The target is a bacterial acyl-CoA hydrolase (thioesterase).

Target sequence: MSSTVPELPPGKAPQLRVMPMPSDANVYGDVFGGWIMAQVDIAGSLPATRRANGRVATIAVNSFLFKNPVFVGDLLSFYADIVKVGNTSITVNVEVYAERNRLQTEIVKVTEATLTYVATDENRKPRPLPPLDPSREAGLNPVL

Starting nanobody, numbered sequentially along the chain: EVQLVESGGGLVQAGGSLRLSCVASGIILNDWEHAWYRQPPGNERDWVATILFEHTFYADSVKGRFTVSRDNAKNTLYLQMNSLEPEDTATYYCWDAENKIWGQGTLVTVSS

Co-folded model of the target and the binder:
């Protein structure tokens, strides 16, 4: 039984939508897991970059689950959510869905991952995250 | 009750060394982010060092002189401070990212 779902995550916009090409796959049209991992990293980095208000670097892939194969011609949608924020670090959960079969679209959850990013400065050195939006109540610990 | 307790501060001559400890209780330290900060007298709290997984990061002012480490078996975070300078005089705080908790601080005074 596949991980087919009735719809993409409601109320959320994907960070990335991309269709794998033949160069991203083997001769049988199976998309390389490494290519998917690269897209996941890009997608996860986007909310991390916004929270860091600047550069980030990937320092860990905490977990990565390939739930279903991905094929050339799938339309992939990548959803990323920040799940933990540290002094210098941002941990992001990424979920990936494939839309396939143009006439009767089937939606399949294909990947789930958790990655950790670190804020860096203009010299690529780690730095503390900026405080949350100053126009909002950020609590008593602004550096967090 | 979750708390962090720093110790090991004190008065030391310039050029000397101290090792600070931060013992966690009510939580188990993990591989995620922990940090040291310091607040010099009359100044804002400044970042000193971070340990995250296997990575250690340092403020430029302490790089090469300070070393952060973590001993998960003892549930303790350490800061080894070498070649101390009077500018290192401050109250030192440890911080746990998971629970967003500060310690109460330990005073380090470096005399000339």
């Amino acid at each position: 039984m596949s991980s087919t779902v009735p719809e993409l995550p409601p109320g959320k916009a994907p960070q990335l939508r991309v269709m794998p090409m033949p160069s991203d796959a083997n001769v049988y049209g199976d998309v390389f897991g490494g290519w998917i991992m690269a897209q996941v990293d890009i997608a996860g980095s986007l909310p991390a970059t916004r929270r860091a208000n600047g550069r980030v670097a990937t320092i860990a892939v905490n977990s990565f689950l390939f739930k279903n194969p991905v094929f050339v011609g799938d339309l992939l949608s990548f959803y990323a959510d920040i799940v933990k924020v540290g002094n210098t670090s941002i941990t992001v959960n990424v979920e990936v869905y494939a839309e396939r079969n143009r006439l009767q679209t089937e939606i399949v959850k294909v990947t789930e991952a958790t990655l950790t990013y670190v804020a860096t400065d203009e010299n690529r050195k780690p730095r503390p995250l900026p405080p949350l939006d100053p126009s909002r109540e950020a609590g008593l610990n602004p550096v967090l | 009750e979750v708390q962090l307790v720093e110790s090991g501060g004190g008065l030391v001559q310039a050029g000397g060394s101290l090792r600070l400890s931060c013992v966690a209780s009510g939580i188990i330290l993990n591989d995620w982010e922990h940090a040291w900060y310091r607040q010099p007298p009359g100044n804002e709290r400044d970042w000193v060092a971070t340990i995250l997984f296997e990575h250690t990061f340092y403020a430029d002012s302490v790089k090469g002189r300070f070393t952060v480490s973590r001993d998960n078996a003892k549930n303790t975070l350490y800061l080894q401070m070498n070649s101390l300078e009077p500018e290192d005089t401050a109250t030192y705080y440890c911080w746990d990212a998971e629970n967003k908790i500060w310690g109460q601080g330990t005073l380090v005074t470096v005399s000339s």

All structures and binding effects described here are computed, not measured.

## Mutant 1: A35S+L52Y+K100F

With A35S+L52Y+K100F, predicted affinity falls sharply. In the starting nanobody, L52 in CDR2 rests against the target's I59, K100 in CDR3 only grazes the target, and A35 in CDR1 makes no lasting contact. The mutant has no reliable binding pose, and any of the three mutations could be responsible.

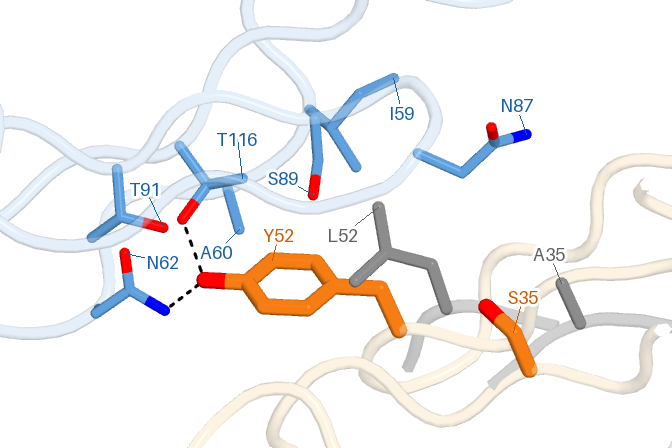
L52Y and A35S near target I59, N87 and S89, with old side chains gray, new ones orange and target residues blue. These views use one predicted model apiece and draw its polar contacts as dashes; the text counts only contacts that most of the models share.

## Mutant 2: E98R

E98R is computed to be unfavorable. The CDR3 glutamate forms a salt bridge with the target's K84. Arginine would put one positive charge beside another, which may be why no dependable pose emerges.

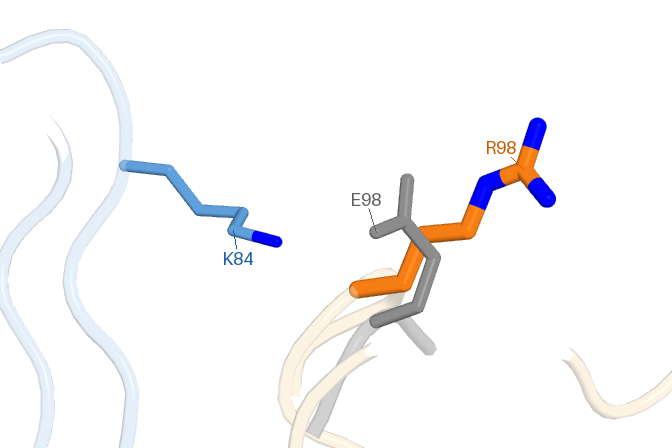
E98R beside target K84.

## Mutant 3: I28T+H55Y+F57I

I28T+H55Y+F57I brings a large predicted loss. In CDR2, H55 lies against target I59 and F57 covers target V118 and P126, while I28 in CDR1 has no stable contact. Giving up the broad ring at 57 could be costly, but the pose is uncertain and the effects cannot be separated.

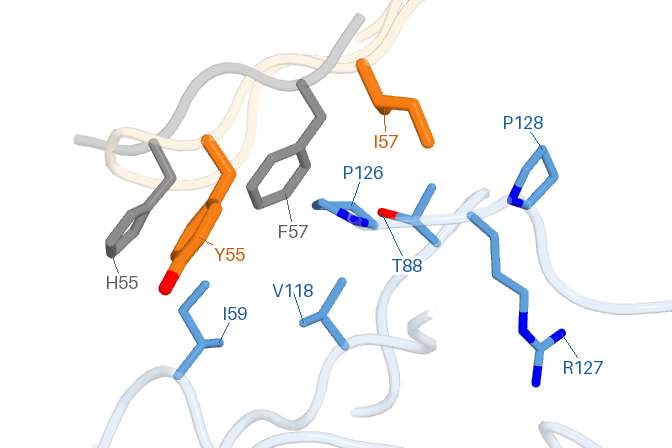
F57I and H55Y near target I59, V118 and P126.

## Mutant 4: W32Y

Predicted affinity is lower with W32Y. The CDR1 tryptophan leans on the target's K84, whose long carbon chain can support an aromatic ring. Tyrosine is smaller and adds a hydroxyl, but without a trustworthy pose the cause of the loss is unclear.

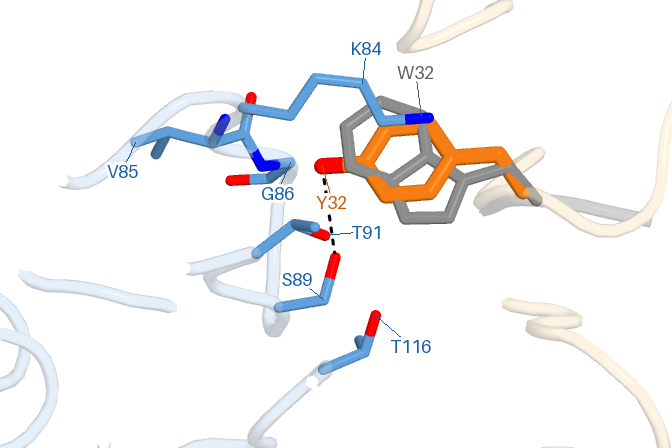
W32Y near target K84, V85 and G86.

## Mutant 5: D31S+W32F+W95I

D31S+W32F+W95I gives a predicted gain and becomes the best design so far. Neither residue at 31 holds a contact. F32 keeps the contact with target K84 and adds G86. In CDR3, W95 lay against the target's G86 and N87, whereas I95 only brushes N87.

Nearby, the binder's A97 now meets G86, and E98 rests against K84. Shedding bulk may let the binder settle around this target loop, though no single mutation can take the credit.

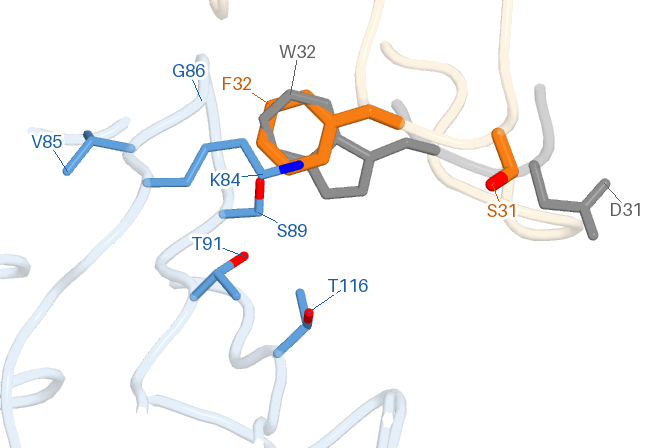
W32F and D31S in the region of target K84, V85 and G86.

## Mutant 6: A35Y+A97K+K100Y

For A35Y+A97K+K100Y, predicted affinity is much lower. In the best design so far, A35 touches target N87, A97 touches G86, and K100 reaches L140. Replacing both alanines with large side chains could crowd the target loop, although there is no reliable pose to confirm it.

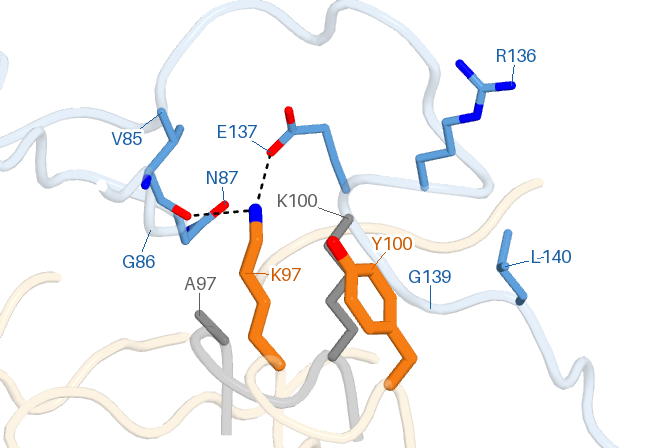
K100Y and A97K near target G86, N87 and L140.

## Mutant 7: A35P+L52M+F57I

A35P+L52M+F57I is computed to be strongly unfavorable. It alters the residues facing target N87 (A35), S89 (L52), and V118 and P126 (F57), and no convincing pose remains. Proline removes a backbone hydrogen-bond donor and could disturb the nanobody's fold, while F57I again removes a ring. Either might contribute, as might the more flexible methionine.

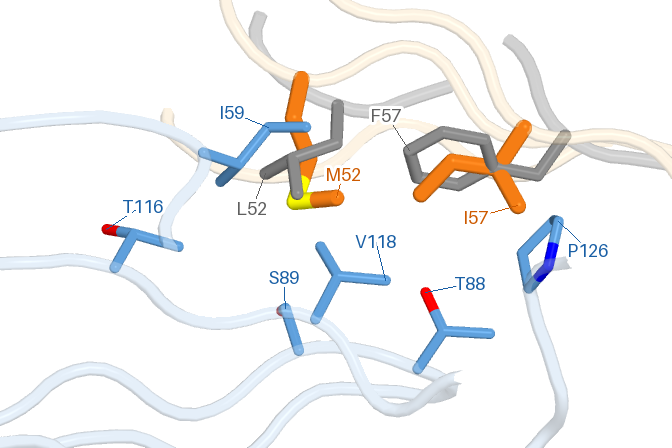
L52M and F57I near target S89, V118 and P126.

## Mutant 8: I28T+S31D+I95W

Predicted affinity drops steeply with I28T+S31D+I95W. I28 and S31 have no lasting target contacts, I95 only skims target N87, and the mutant cannot be placed with confidence. Two of these mutations undo parts of mutant 5, suggesting that F32 may not be enough alone, but I28T clouds that comparison.

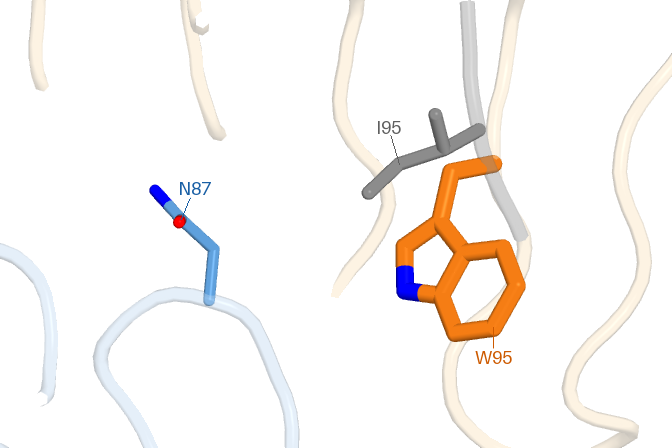
I95W beside target N87.

## Mutant 9: L52Y

On its own, L52Y produces a large predicted loss. Leucine sits against the target's S89, close to I59 and V118. No reliable pose is found with tyrosine, whose long, rigid side chain probably does not fit there. This mutation may also account for much of the loss in mutant 1.

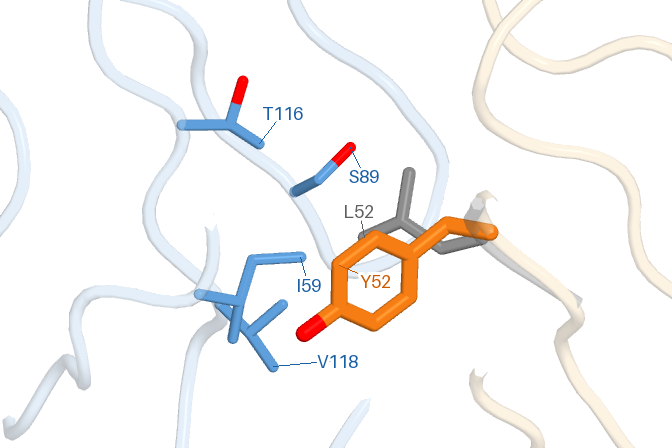
L52Y laid onto the earlier design's pose, near target I59, S89 and V118.

## Mutant 10: L52I

Predicted affinity falls with L52I. Isoleucine contacts target I59 in place of S89. Other contacts disappear too: binder Y37 with target N87, W47 with P128, and F57 with V118. The two side chains are the same size, but isoleucine branches nearer the backbone, so shape seems to matter as well as bulk.

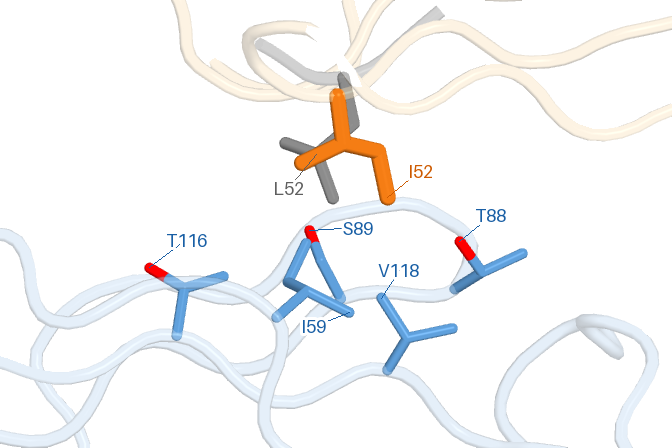
L52I among target I59, S89 and V118.

## Mutant 11: E33Q

E33Q is computed to be highly unfavorable. This CDR1 glutamate nestles against the target's G86–T88 loop, hydrogen bonding to the backbone of N87, T88 and S89 and to the side chains of T88 and S89.

A carboxylate accepts hydrogen bonds on both oxygens. Glutamine loses the charge and swaps one oxygen for a donor group, which likely breaks the network and would explain the lack of a dependable pose.

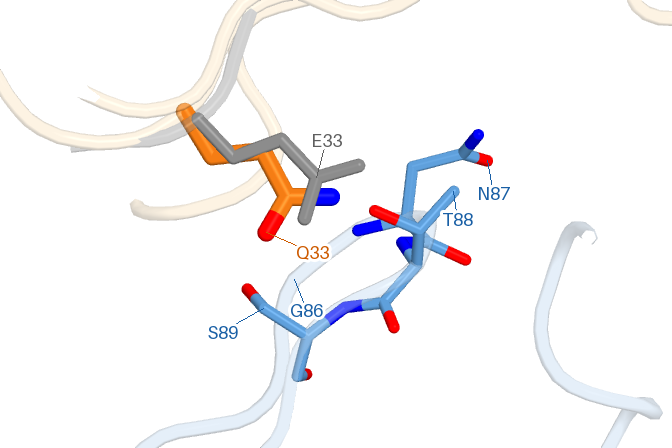
E33Q laid onto the earlier design's pose, beside target G86, N87, T88 and S89.

## Mutant 12: L52I+F57V+K100D

With L52I+F57V+K100D, predicted affinity is far lower, and the pose is unresolved. L52I was already unfavorable alone. Valine offers less surface than F57 to target V118 and P126, and aspartate lacks the long chain with which K100 meets target L140. How much either adds to the loss is unknown.

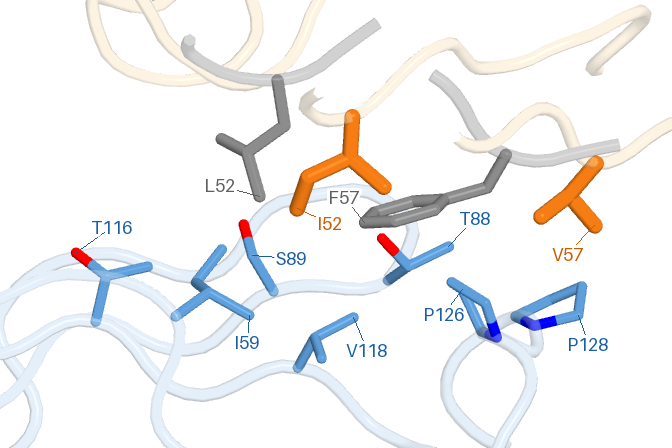
L52I and F57V near target I59, S89, V118 and P126.

## Mutant 13: H55F

Predicted affinity rises with H55F, which is carried forward in the best design so far. Both rings lie against the target's I59, but phenylalanine is nonpolar and plausibly a better partner for that hydrocarbon side chain. The salt bridge from binder E98 to target K84 is absent in this model, so it does not appear essential.

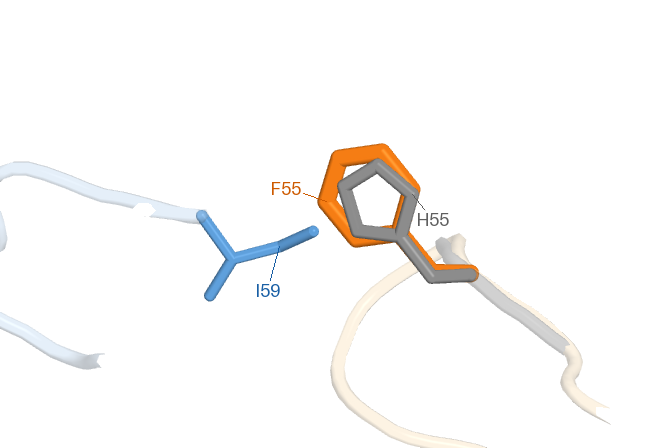
H55F beside target I59.

## Mutant 14: L29F

L29F yields a predicted gain, so it joins the best design so far. Neither side chain at this CDR1 position makes a lasting target contact. Elsewhere, framework W102 gains contact with target L140, F32 loses target G86, and framework K63 approaches the like-charged target K125. These mixed shifts do not explain the gain, though an indirect effect on CDR1 shape is possible.

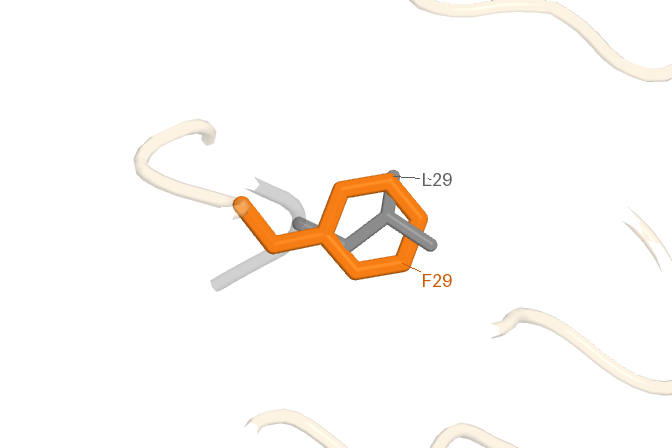
L29F, with no target residue close enough to be drawn.

## Mutant 15: F32Y

F32Y leaves predicted affinity about the same, and F32 stays. Phenylalanine now makes only glancing contact with target N62 and K84. Tyrosine hydrogen bonds to N62 and rests against target K84 and T91, but the cost of taking its hydroxyl out of water may offset those contacts. Compared with the loss in mutant 4, this suggests that tyrosine's effect depends on what it replaces and on the surrounding sequence.

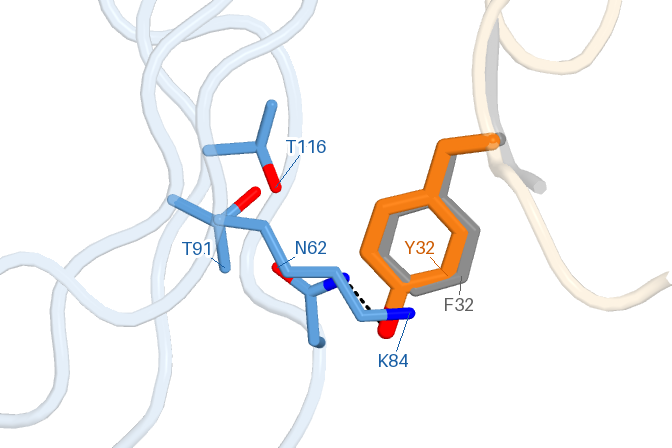
F32Y near target N62, K84 and T91.

## Mutant 16: A35H+F55H+A97Q

A35H+F55H+A97Q leads to a large predicted loss, with no trustworthy pose. F55H reverses the favorable change against target I59. The other mutations enlarge A35, which touches target N87, and A97, which touches G86 and N87. As in mutant 6, crowding of that loop is a plausible contributor.

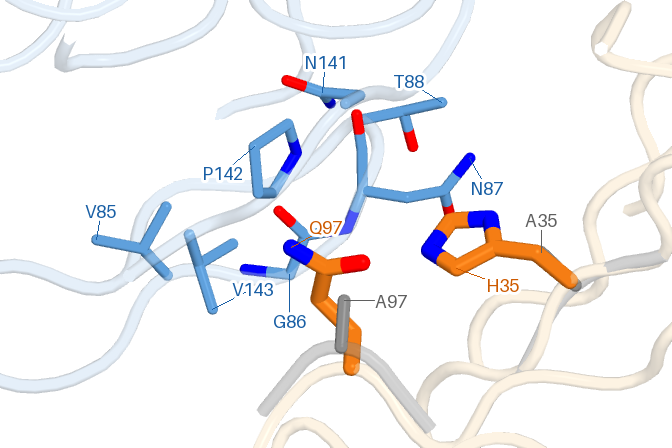
A97Q and A35H laid onto the earlier design's pose, near target G86, N87 and T88.

## Mutant 17: F55W

Predicted affinity falls a long way with F55W. Tryptophan still meets target I59, but binder E33 no longer rests against target T88, and framework D60 loses its salt bridge with target K125. The larger ring may nudge the whole binder out of place. Among histidine, phenylalanine and tryptophan, the compact nonpolar ring is predicted to do best.

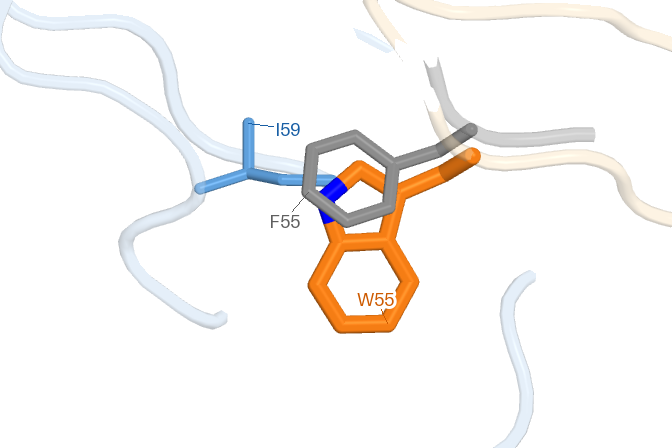
F55W beside target I59.

## Mutant 18: A97R

A97R is computed to be very unfavorable. Alanine's methyl group fits against the target's G86 and N87, and no reliable pose survives its replacement. Arginine's length or charge is probably hard to accommodate there, in line with the losses for the combinations containing A97K and A97Q.

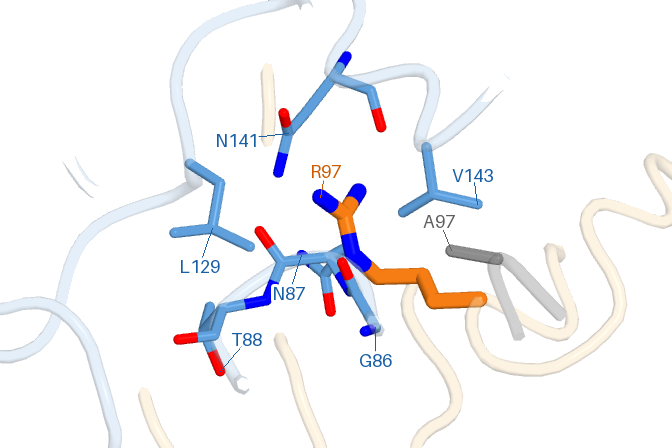
A97R laid onto the earlier design's pose, near target G86, N87 and T88.

## What this target wants

The best design overall is mutant 14, which carries L29F+D31S+W32F+H55F+W95I. Its predicted affinity is much higher than that of the starting nanobody, and its modelled interface is moderately confident.

Final sequence: EVQLVESGGGLVQAGGSLRLSCVASGIIFNSFEHAWYRQPPGNERDWVATILFEFTFYADSVKGRFTVSRDNAKNTLYLQMNSLEPEDTATYYCIDAENKIWGQGTLVTVSS

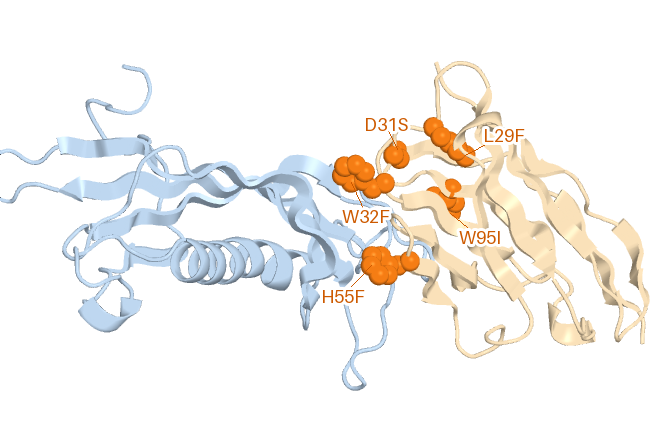
The final complex, with the target pale blue, the binder pale orange and the side chains that differ from the start as orange spheres.

At the target's G86–S89 stretch, the predictions favor a glutamate at binder position 33 to accept hydrogen bonds, supported by T50 bonding to target N87. Small residues seem to suit the space around it. Alanine is preferred at 97 and perhaps at 35, which was only changed in combinations. I95 came with a predicted gain, but only together with S31 and F32.

On the target surface formed by I59, A60, T116, V118 and P126, the predictions favor nonpolar CDR2 side chains of the right shape: leucine at 52 and phenylalanine at 55. F53 and F57 complete the patch, though F53 was never varied and F57 never alone.

Around the edges of the final model, binder D60 and E98 pair with target K125 and K84, W47 meets P128, and Y37 and W102 meet L140. Position 32 accepts phenylalanine or tyrosine in this setting, and phenylalanine is favored at 29 without a direct contact.

The predictions argue against glutamine at 33, arginine at 97 or 98, tyrosine or isoleucine at 52, and tryptophan at 55.